# Side-chain choices in a minibinder for a DUF4296 protein

The site on this target, a DUF4296 domain-containing protein from the Bacteroidota/Chlorobiota group, poses a problem of mixed chemistry. Its helices display aromatic and aliphatic side chains among charged ones, so a binder has to cover greasy surface while accommodating the charges beside it. Every structure and outcome here is a prediction, and none rests on a binding measurement.

Target sequence: MLRRLTQISLATSLAVSLALVGCSDGDVPDERLVATYADVILIRESMNDTLLVQHKVDSVLTAHSYVREDFEKDLRSMGTNPKLFKSFYDSVSVKLSLMRDTTSP

Starting binder, 87 residues in three helices: MSRRERLRRRIARYYERLMKLIDIYERLEEEYEKAPDDGKEEIEEEMERLLEAIEEATDKLLDAILEFINSGAEEEERYRRRLRARA

Computed backbone of the complex, before any changes:
């Protein structure tokens, strides 16, 4: 018990308050991540499991300036904020609907 | 049923669970705002339990999503190659 109080007593509430308040980008999902994920999901939903599918996924990631590891890291980071993650999925759903409308016969 | 279809169904299940948990959490946030001070502690405890469940559901959903994105012909081709080698 004393260990946790000693480790925390140094911290000023000022720094913590600033982190909580200044999150306007944190409330809105990153547009590059939204666009990249939508493109990747479209590929995975539209293609059979072939060697070509992973090549196309890599091409999409590169087109959005993503290395696969960074893309995966950014996706996992979304999971630490449930409201942000919900907003992300809503944005992806809208984007996928628009992509279907522009590719319809 | 294929591995791709099993992963898609797993994603759908965890997504539904996560959305339900988030809806409950948002409702509790509204109740917390309106509650008298002596009622807030019980709501906070329930919200903490929900956050733990949300984190777990999110982790499992992301694991399934990444497995779905990364799954492909390489795994199927290695399996088929092993079967042919045994013939």
């Amino acid at each position: 018990m004393l260990r946790r109080l000693t480790q925390i007593s140094l911290a000023t509430s000022l720094a913590v308050s600033l982190a909580l308040v200044g999150c306007s980008d944190g409330d809105v999902p990153d547009e590059r991540l939204v666009a990249t994920y939508a493109d990747v999901i479209l590929i995975r939903e539209s293609m059979n499991d072939t060697l070509l599918v992973q090549h196309k996924v890599d091409s999409v990631l590169t087109a959005h300036s993503y290395v696969r590891e960074d893309f995966e890291k950014d996706l996992r980071s979304m999971g630490t904020n449930p409201k942000l993650f919900k907003s992300f999925y809503d944005s992806v759903s809208v984007k996928l609907s628009l992509m279907r409308d522009t590719t319809s016969p | 049923m294929s591995r791709r279809e099993r992963l898609r169904r797993r994603i759908a299940r965890y997504y539904e669970r996560l959305m339900k948990l988030i809806d409950i959490y948002e409702r509790l946030e509204e109740e917390y705002e309106k509650a008298p001070d002596d009622g807030k502690e019980e709501i906070e405890e329930e919200m903490e339990r929900l956050l733990e469940a949300i984190e777990e559901a999110t982790d499992k959903l992301l694991d399934a999503i990444l497995e779905f994105i990364n799954s492909g012909a390489e795994e199927e081709e290695r399996y088929r190659r092993r079967l042919r080698a045994r013939a």

Each step mutates the binder and is compared with the current lead, the best design up to that point.

## Step 1: leucine in place of Arg4, valine in place of Asn70

Problem: What happens when polar residues on binder helices 1 and 2 become hydrophobic?

Solution: The variant ranks worse and has no reliable modelled pose. In the lead, Arg4 hydrogen-bonds to the target's Met47 backbone and rests against its Asp49, while Asn70 hydrogen-bonds to target Arg68 and Glu72. Neither new side chain can form such bonds, so either mutation could be responsible.

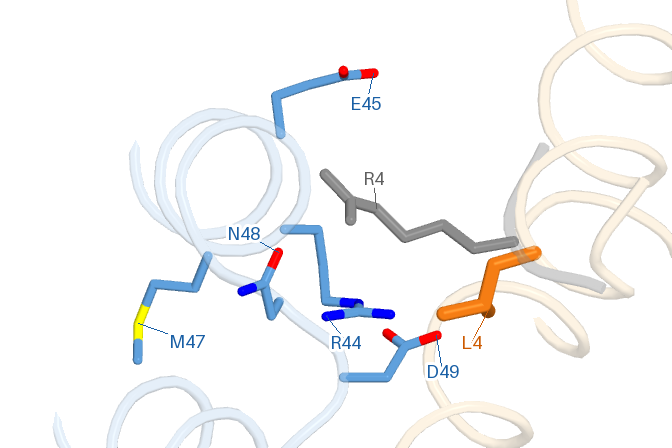
Leucine in place of Arg4, overlaid on the earlier pose near target Arg44, Met47 and Asp49, with the old side chain gray, the new one orange and target residues blue. These views use one predicted model apiece and draw its polar contacts as dashes; the text follows the consensus of the predictions, so the two can differ.

## Step 2: glycine in place of Arg4, leucine in place of Glu29

Problem: How does this pair of helix 1 mutations affect the design?

Solution: Predicted binding is weaker, and the pose is uncertain. Glycine removes the side chain that reaches the target's Met47 and Asp49, and it tends to loosen helices. Glu29 only grazes target Lys83, but its share of the blame cannot be separated out.

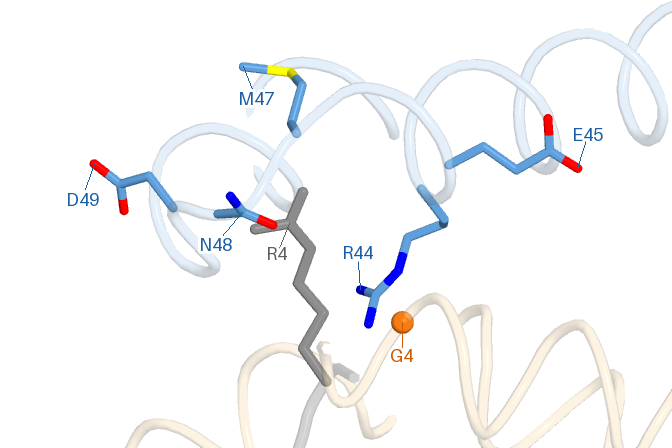
Glycine in place of Arg4, near target Arg44, Met47 and Asp49.

## Step 3: arginine in place of Phe68

Problem: What does a positive charge do late in binder helix 2?

Solution: It is predicted to be damaging, and no dependable pose emerges. The lead's Phe68 lies against target Ile41 and Arg44. Arginine probably covers the isoleucine less well while bringing a like charge toward Arg44.

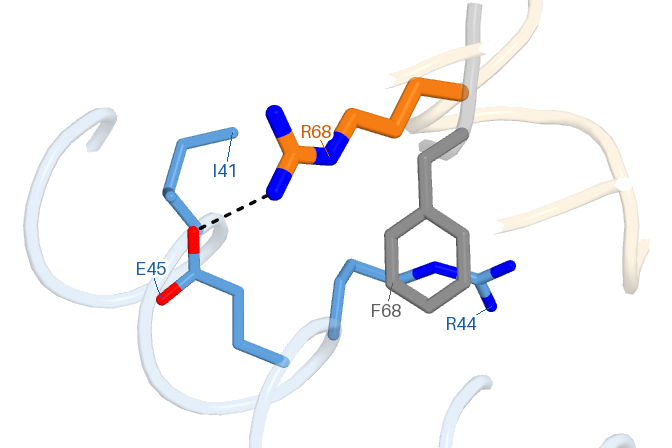
Arginine in place of Phe68, beside target Ile41, Arg44 and Glu45.

## Step 4: histidine in place of Glu74

Problem: Does removing this negative charge from binder helix 3 matter?

Solution: The design ranks about the same, and the lead is retained. Neither side chain makes lasting contact with the target, which may explain the indifference.

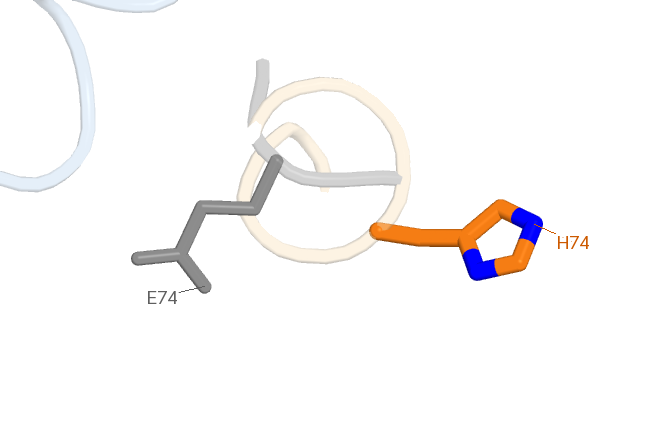
Histidine in place of Glu74, with no target residue near enough to draw.

## Step 5: serine in place of Arg4, threonine in place of Ile69, valine in place of Ser71

Problem: How does the binder respond to mutations in helix 1, helix 2 and the following loop?

Solution: It is predicted to bind worse and cannot be placed with confidence. Threonine puts a hydroxyl where Ile69 meets target Tyr37 and Val40, a plausible cost. However, Arg4's reach and Ser71's side-chain hydrogen bond to target Arg44 are removed too, so the cause is unresolved.

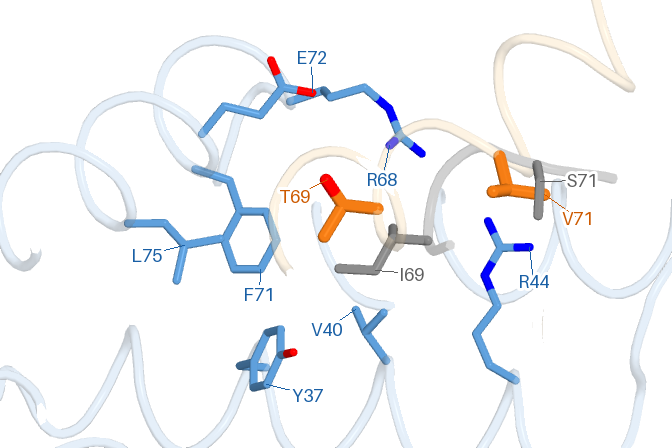
Threonine in place of Ile69 and valine in place of Ser71, with target Tyr37, Val40 and Arg44.

## Step 6: serine in place of Arg4, methionine in place of Ile22, proline in place of Ile69

Problem: What follows from two mutations in helix 1 and one near the end of helix 2?

Solution: This combination ranks worse, without a trustworthy pose. Proline lacks the backbone NH that a helix needs and may distort the segment facing target Tyr37 and Val40. Arg4 is also shortened, and Ile22 is replaced beside target Pro82 and Lys86, so no mutation is judged alone.

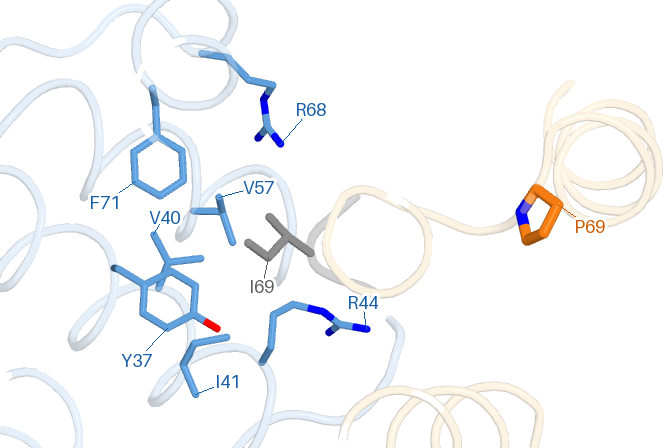
Proline in place of Ile69, overlaid on the earlier pose near target Tyr37, Val40 and Phe71.

## Step 7: asparagine in place of Asp59, isoleucine in place of Leu62

Problem: What do two conservative mutations in mid-helix 2 achieve?

Solution: Predicted binding is stronger, and both enter the current lead. Ile62 keeps leucine's contacts with target Leu75, Arg76 and Phe85 and adds Met78. Asp59 only brushes target Arg76, whereas Asn59 settles against target Gly79. Binder Thr58 also gains target Phe85. Closer packing seems to outweigh the loss of binder Ser71's hydrogen bond to target Arg44, though the credit cannot be divided.

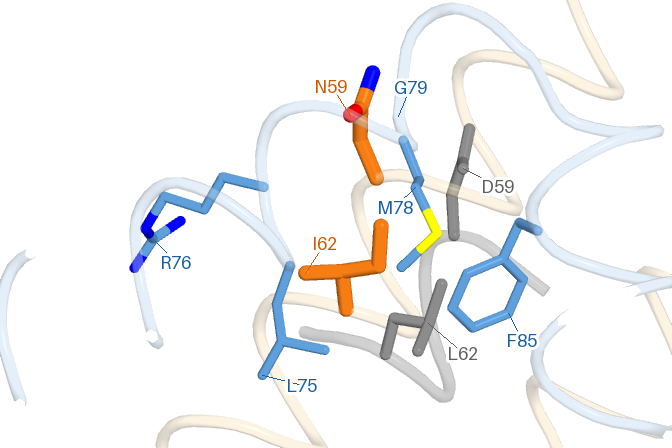
Isoleucine in place of Leu62 and asparagine in place of Asp59, with target Arg76, Met78, Gly79 and Phe85.

## Step 8: isoleucine in place of Thr58

Problem: What is the effect of a more hydrophobic side chain here on helix 2?

Solution: The mutation is predicted to be tolerated, with no real gain, and Thr58 stays. Both residues touch target Gly79, Pro82 and Phe85, suggesting that the hydroxyl is optional. Binder Asn70 gains a backbone hydrogen bond to target Gln54, while Asn59 leaves Gly79.

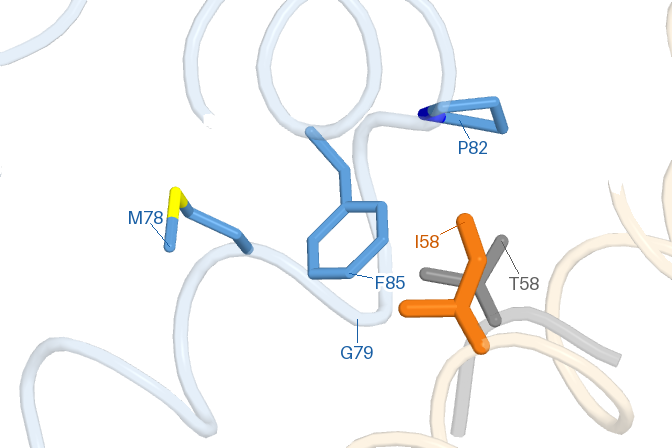
Isoleucine in place of Thr58, near target Gly79, Pro82 and Phe85.

## Step 9: methionine in place of Ile22

Problem: How does this helix 1 mutation fare on its own?

Solution: It is predicted to be advantageous and is carried forward. In the current lead, Ile22 scarcely reaches target Lys86, but Met22 lies against target Pro82, Lys83 and Lys86. Its longer, flexible chain probably spans the gap to the proline ring and the lysines' hydrocarbon stems. The setback in step 6 therefore more likely comes from the accompanying mutations.

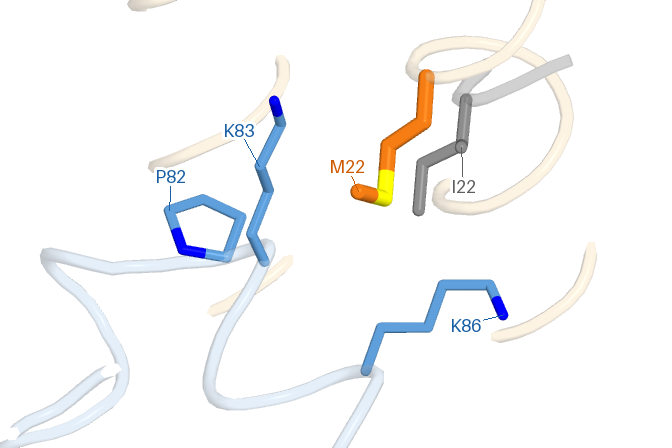
Methionine in place of Ile22, beside target Pro82, Lys83 and Lys86.

## Step 10: isoleucine in place of Leu18, phenylalanine in place of Met19

Problem: What comes of reshaping two hydrophobic neighbors on helix 1?

Solution: The pair ranks worse. Leu18 touches target Phe85, but isoleucine, which branches nearer the backbone, loses that contact. Phe19 meets target Lys86 just as methionine does, and binder Thr58 slips off target Pro82. The lost packing is a likely cost, although Phe19 may contribute.

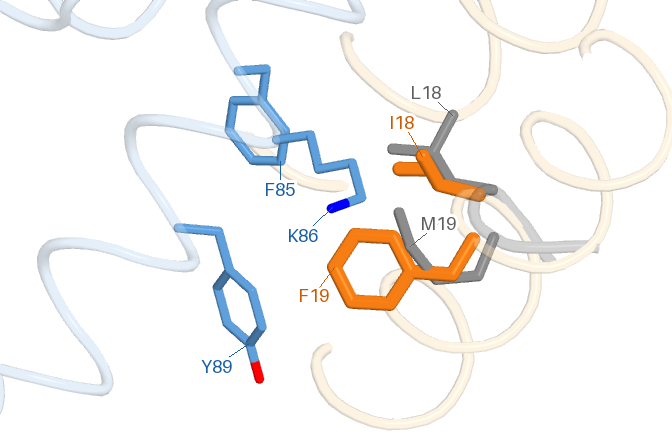
Phenylalanine in place of Met19 and isoleucine in place of Leu18, with target Phe85, Lys86 and Tyr89.

## Step 11: methionine in place of Ile65, isoleucine in place of Leu66, tyrosine in place of Phe68

Problem: How do these mutations in the later turns of helix 2 play out?

Solution: The design is predicted to bind better, and all three join the lead. Ile65 reaches only target Tyr37, while Met65 also meets Phe85 and Tyr89. Ile66 preserves contact with target Glu72, Leu75 and Arg76. Tyr68 stays on target Ile41 and Arg44, with a backbone hydrogen bond to the latter. Methionine's fit among the aromatic rings is an appealing explanation, but it is not tested separately.

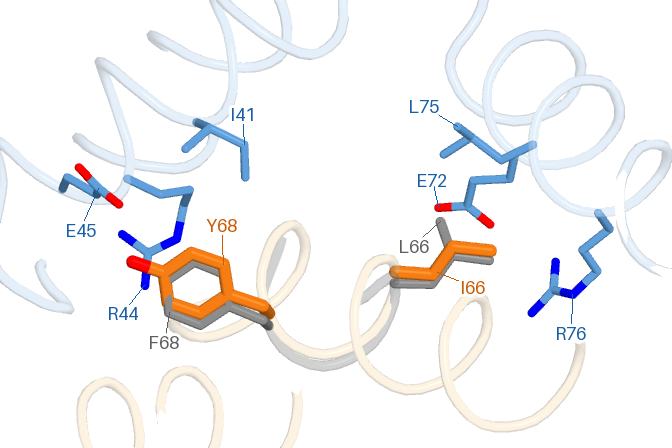
Tyrosine in place of Phe68 and isoleucine in place of Leu66, with target Ile41, Arg44, Leu75 and Arg76.

## Step 12: tryptophan in place of Met65, glutamine in place of Ser71, arginine in place of Glu76

Problem: What do larger side chains do in helix 2, the loop and helix 3?

Solution: Predicted binding is far weaker. Trp65 keeps methionine's aromatic partners and adds target Phe88, Gln71 loses a backbone hydrogen bond to target Arg44, and binder Arg76 touches target Leu51 as glutamate does. These contacts hardly explain so large a drop, though a rigid tryptophan may crowd the site.

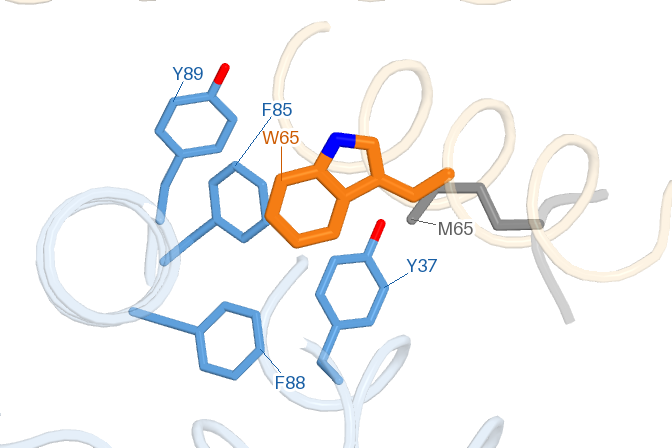
Tryptophan in place of Met65, among target Tyr37, Phe85, Phe88 and Tyr89.

## Step 13: leucine in place of Ala57 and of Ala64

Problem: Does extra hydrophobic bulk at these helix 2 positions change anything?

Solution: The ranking is essentially unchanged, and the alanines stay. Neither position engages the target steadily before or after, and the small contact gains and losses elsewhere appear to cancel.

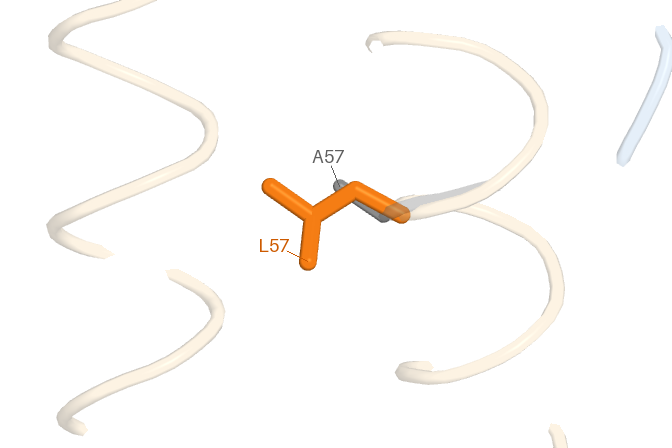
Leucine in place of Ala57, with no target residue within drawing range.

## Step 14: tryptophan in place of Arg4, tyrosine in place of Glu76

Problem: How do aromatic rings compare with charges on helices 1 and 3?

Solution: The two are predicted to be tolerated together, but the lead stands. Trp4 still leans on target Arg44 while giving up arginine's hydrogen bonds to Arg44, Met47 and Asn48. Tyr76 keeps target Leu51, adds Gln54 and His55, and hydrogen-bonds to the histidine. Gain may offset loss, and Arg4 is evidently replaceable in this setting.

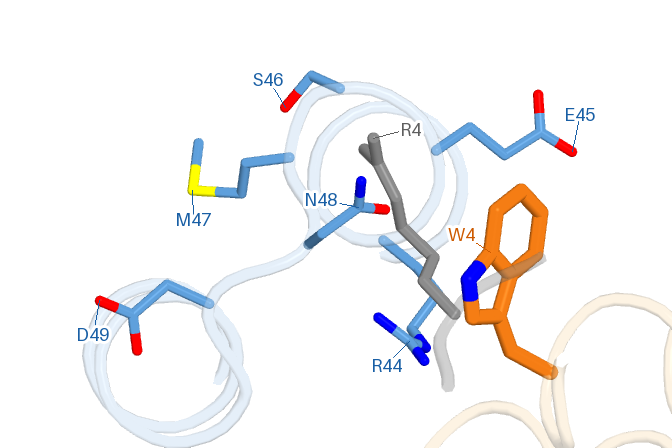
Tryptophan in place of Arg4, near target Arg44, Met47 and Asn48.

## Step 15: isoleucine in place of Glu55, valine in place of Ser71

Problem: What results from branched hydrophobic residues in helix 2 and the loop after it?

Solution: The variant ranks better and becomes the current lead. Ile55 touches target Pro82, as glutamate does, and plausibly suits that nonpolar ring better. Val71 gives up serine's side-chain hydrogen bond but keeps the backbone bonds to target Arg44 and Gln54. Binder Ala73 and Glu76 also close in on Gln54. Either mutation may drive the gain, and Val71, also present in step 5, is not always a liability.

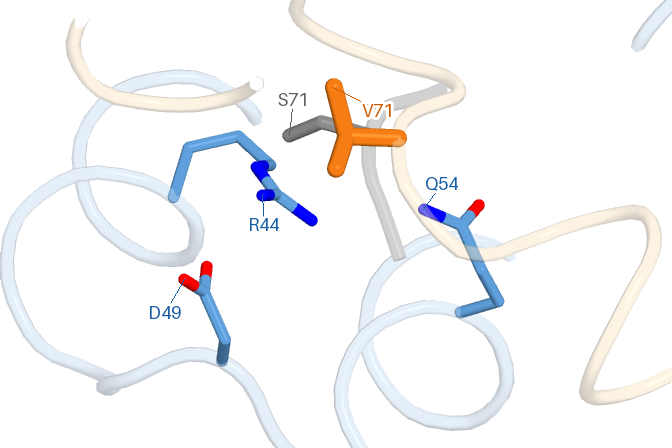
Valine in place of Ser71, with target Arg44, Asp49 and Gln54.

## Step 16: tyrosine in place of Leu61

Problem: How does an aromatic ring fare at this spot in mid-helix 2?

Solution: It is predicted to be severely damaging. Tyr61 touches target Phe85, like leucine, but binder Met65 loses target Tyr89 and binder Tyr68 loses its backbone bond to target Arg44. The ring probably needs too much room and displaces its neighbors.

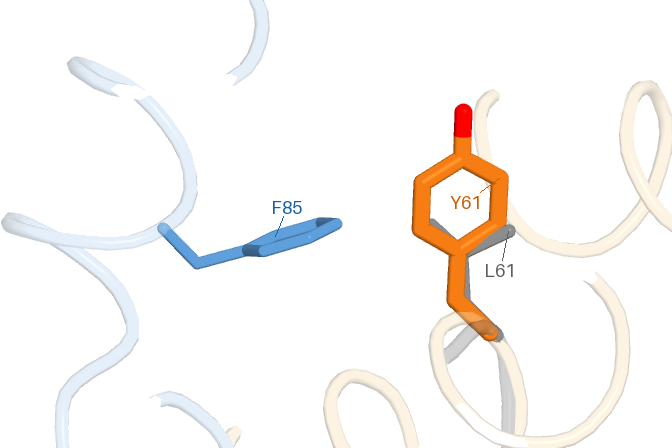
Tyrosine in place of Leu61 beside target Phe85, with the old binder overlaid on the new pose.

## Step 17: phenylalanine in place of Met19, lysine in place of Ile66, glutamine in place of Glu75

Problem: What is the result of one mutation in each binder helix?

Solution: The design is predicted to bind worse. Lys66 keeps target Glu72 but loses isoleucine's packing on Leu75 and Arg76, and it brings a positive charge near that arginine. Phe19 stays on target Lys86, and Gln75 gives up a faint contact with target Leu51. Lysine is the likeliest cause, although Phe19 also features in the setback of step 10.

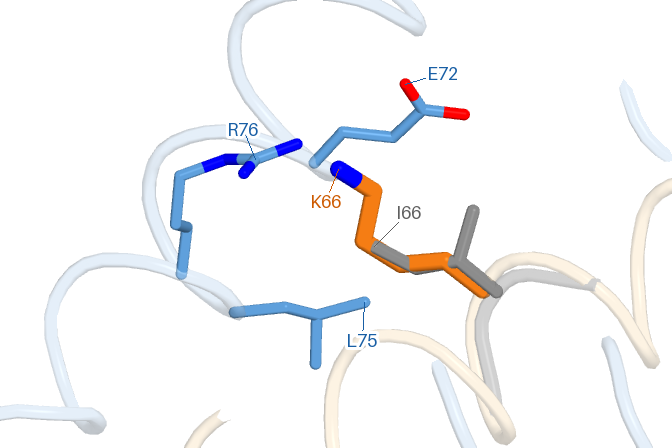
Lysine in place of Ile66 near target Glu72, Leu75 and Arg76, with the old binder overlaid on the new pose.

## Step 18: arginine in place of Glu42

Problem: Does a charge reversal early in helix 2 register?

Solution: It ranks about level with the lead and is not adopted. Neither residue holds a contact with the target, so the charge here probably matters little.

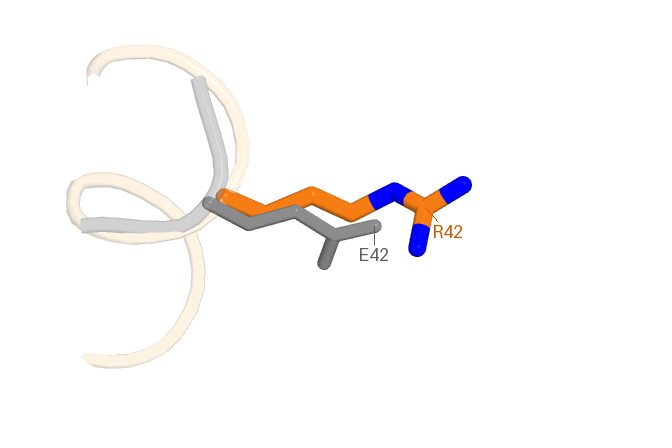
Arginine in place of Glu42, with no target residue close enough to show.

## Step 19: histidine in place of Arg8, glutamate in place of Ile66, aspartate in place of Asn70

Problem: What do two acids on helix 2 and a histidine on helix 1 bring?

Solution: The variant ranks far worse. Glu66 forms a salt bridge with target Arg76 but abandons isoleucine's packing. Asp70 pairs with target Arg68 yet sits near the like-charged Glu72, whereas asparagine hydrogen-bonds to both. His8, like arginine, only skims target Glu45. Binder Val71 also loses its backbone bonds to target Arg44 and Gln54. The new salt bridges apparently cannot repay these losses.

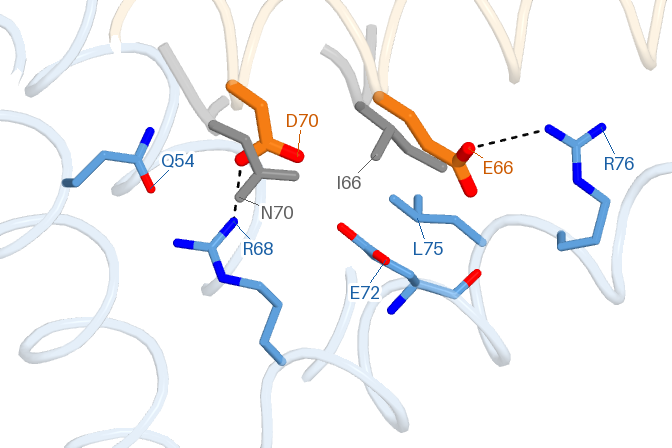
Glutamate in place of Ile66 and aspartate in place of Asn70, with target Arg68, Glu72, Leu75 and Arg76.

## The resulting design

The best design is the lead from step 15, carrying Met22, Ile55, Asn59, Ile62, Met65, Ile66, Tyr68 and Val71. It ranks far better than the starting binder, and its predicted interface is confident.

Final sequence: MSRRERLRRRIARYYERLMKLMDIYERLEEEYEKAPDDGKEEIEEEMERLLEAIIEATNKLIDAMIEYINVGAEEEERYRRRLRARA

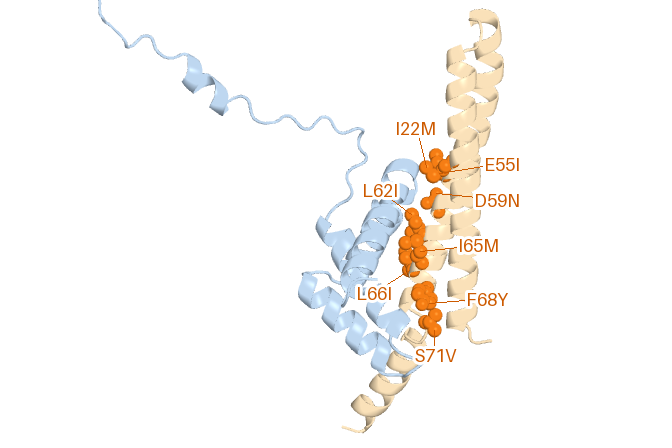
The whole final complex, with the target pale blue, the binder pale orange and the side chains that differ from the start as orange spheres.

## What this target wants from a binder

The predictions favor close hydrophobic packing, mostly from binder helix 2. Leu61, Ile62 and Met65, helped by Leu18 on helix 1, surround target Phe85, and Met65 extends to target Tyr37 and Tyr89. Ile66 covers target Leu75 and the stem of Arg76, Ile69 meets target Tyr37, Val40 and Phe71, and an aromatic residue at 68 suits target Ile41 and Arg44. Around target Pro82, the favored residues are a long, flexible Met22 and, less certainly, Ile55.

Polar contacts complete the modelled interface. Neutral Asn70 serves both target Arg68 and Glu72, Asp63 pairs with target Arg76, and the backbone of Val71 bonds to target Arg44 and Gln54.

The clearest things to avoid are tyrosine at binder position 61 and arginine at 68. Combined mutations also argue, less directly, against either charge at 66, aspartate at 70, tryptophan at 65, and threonine or proline at 69. The mutations tried away from the interface, at 42, 57, 64 and 74, leave predicted binding about where it is.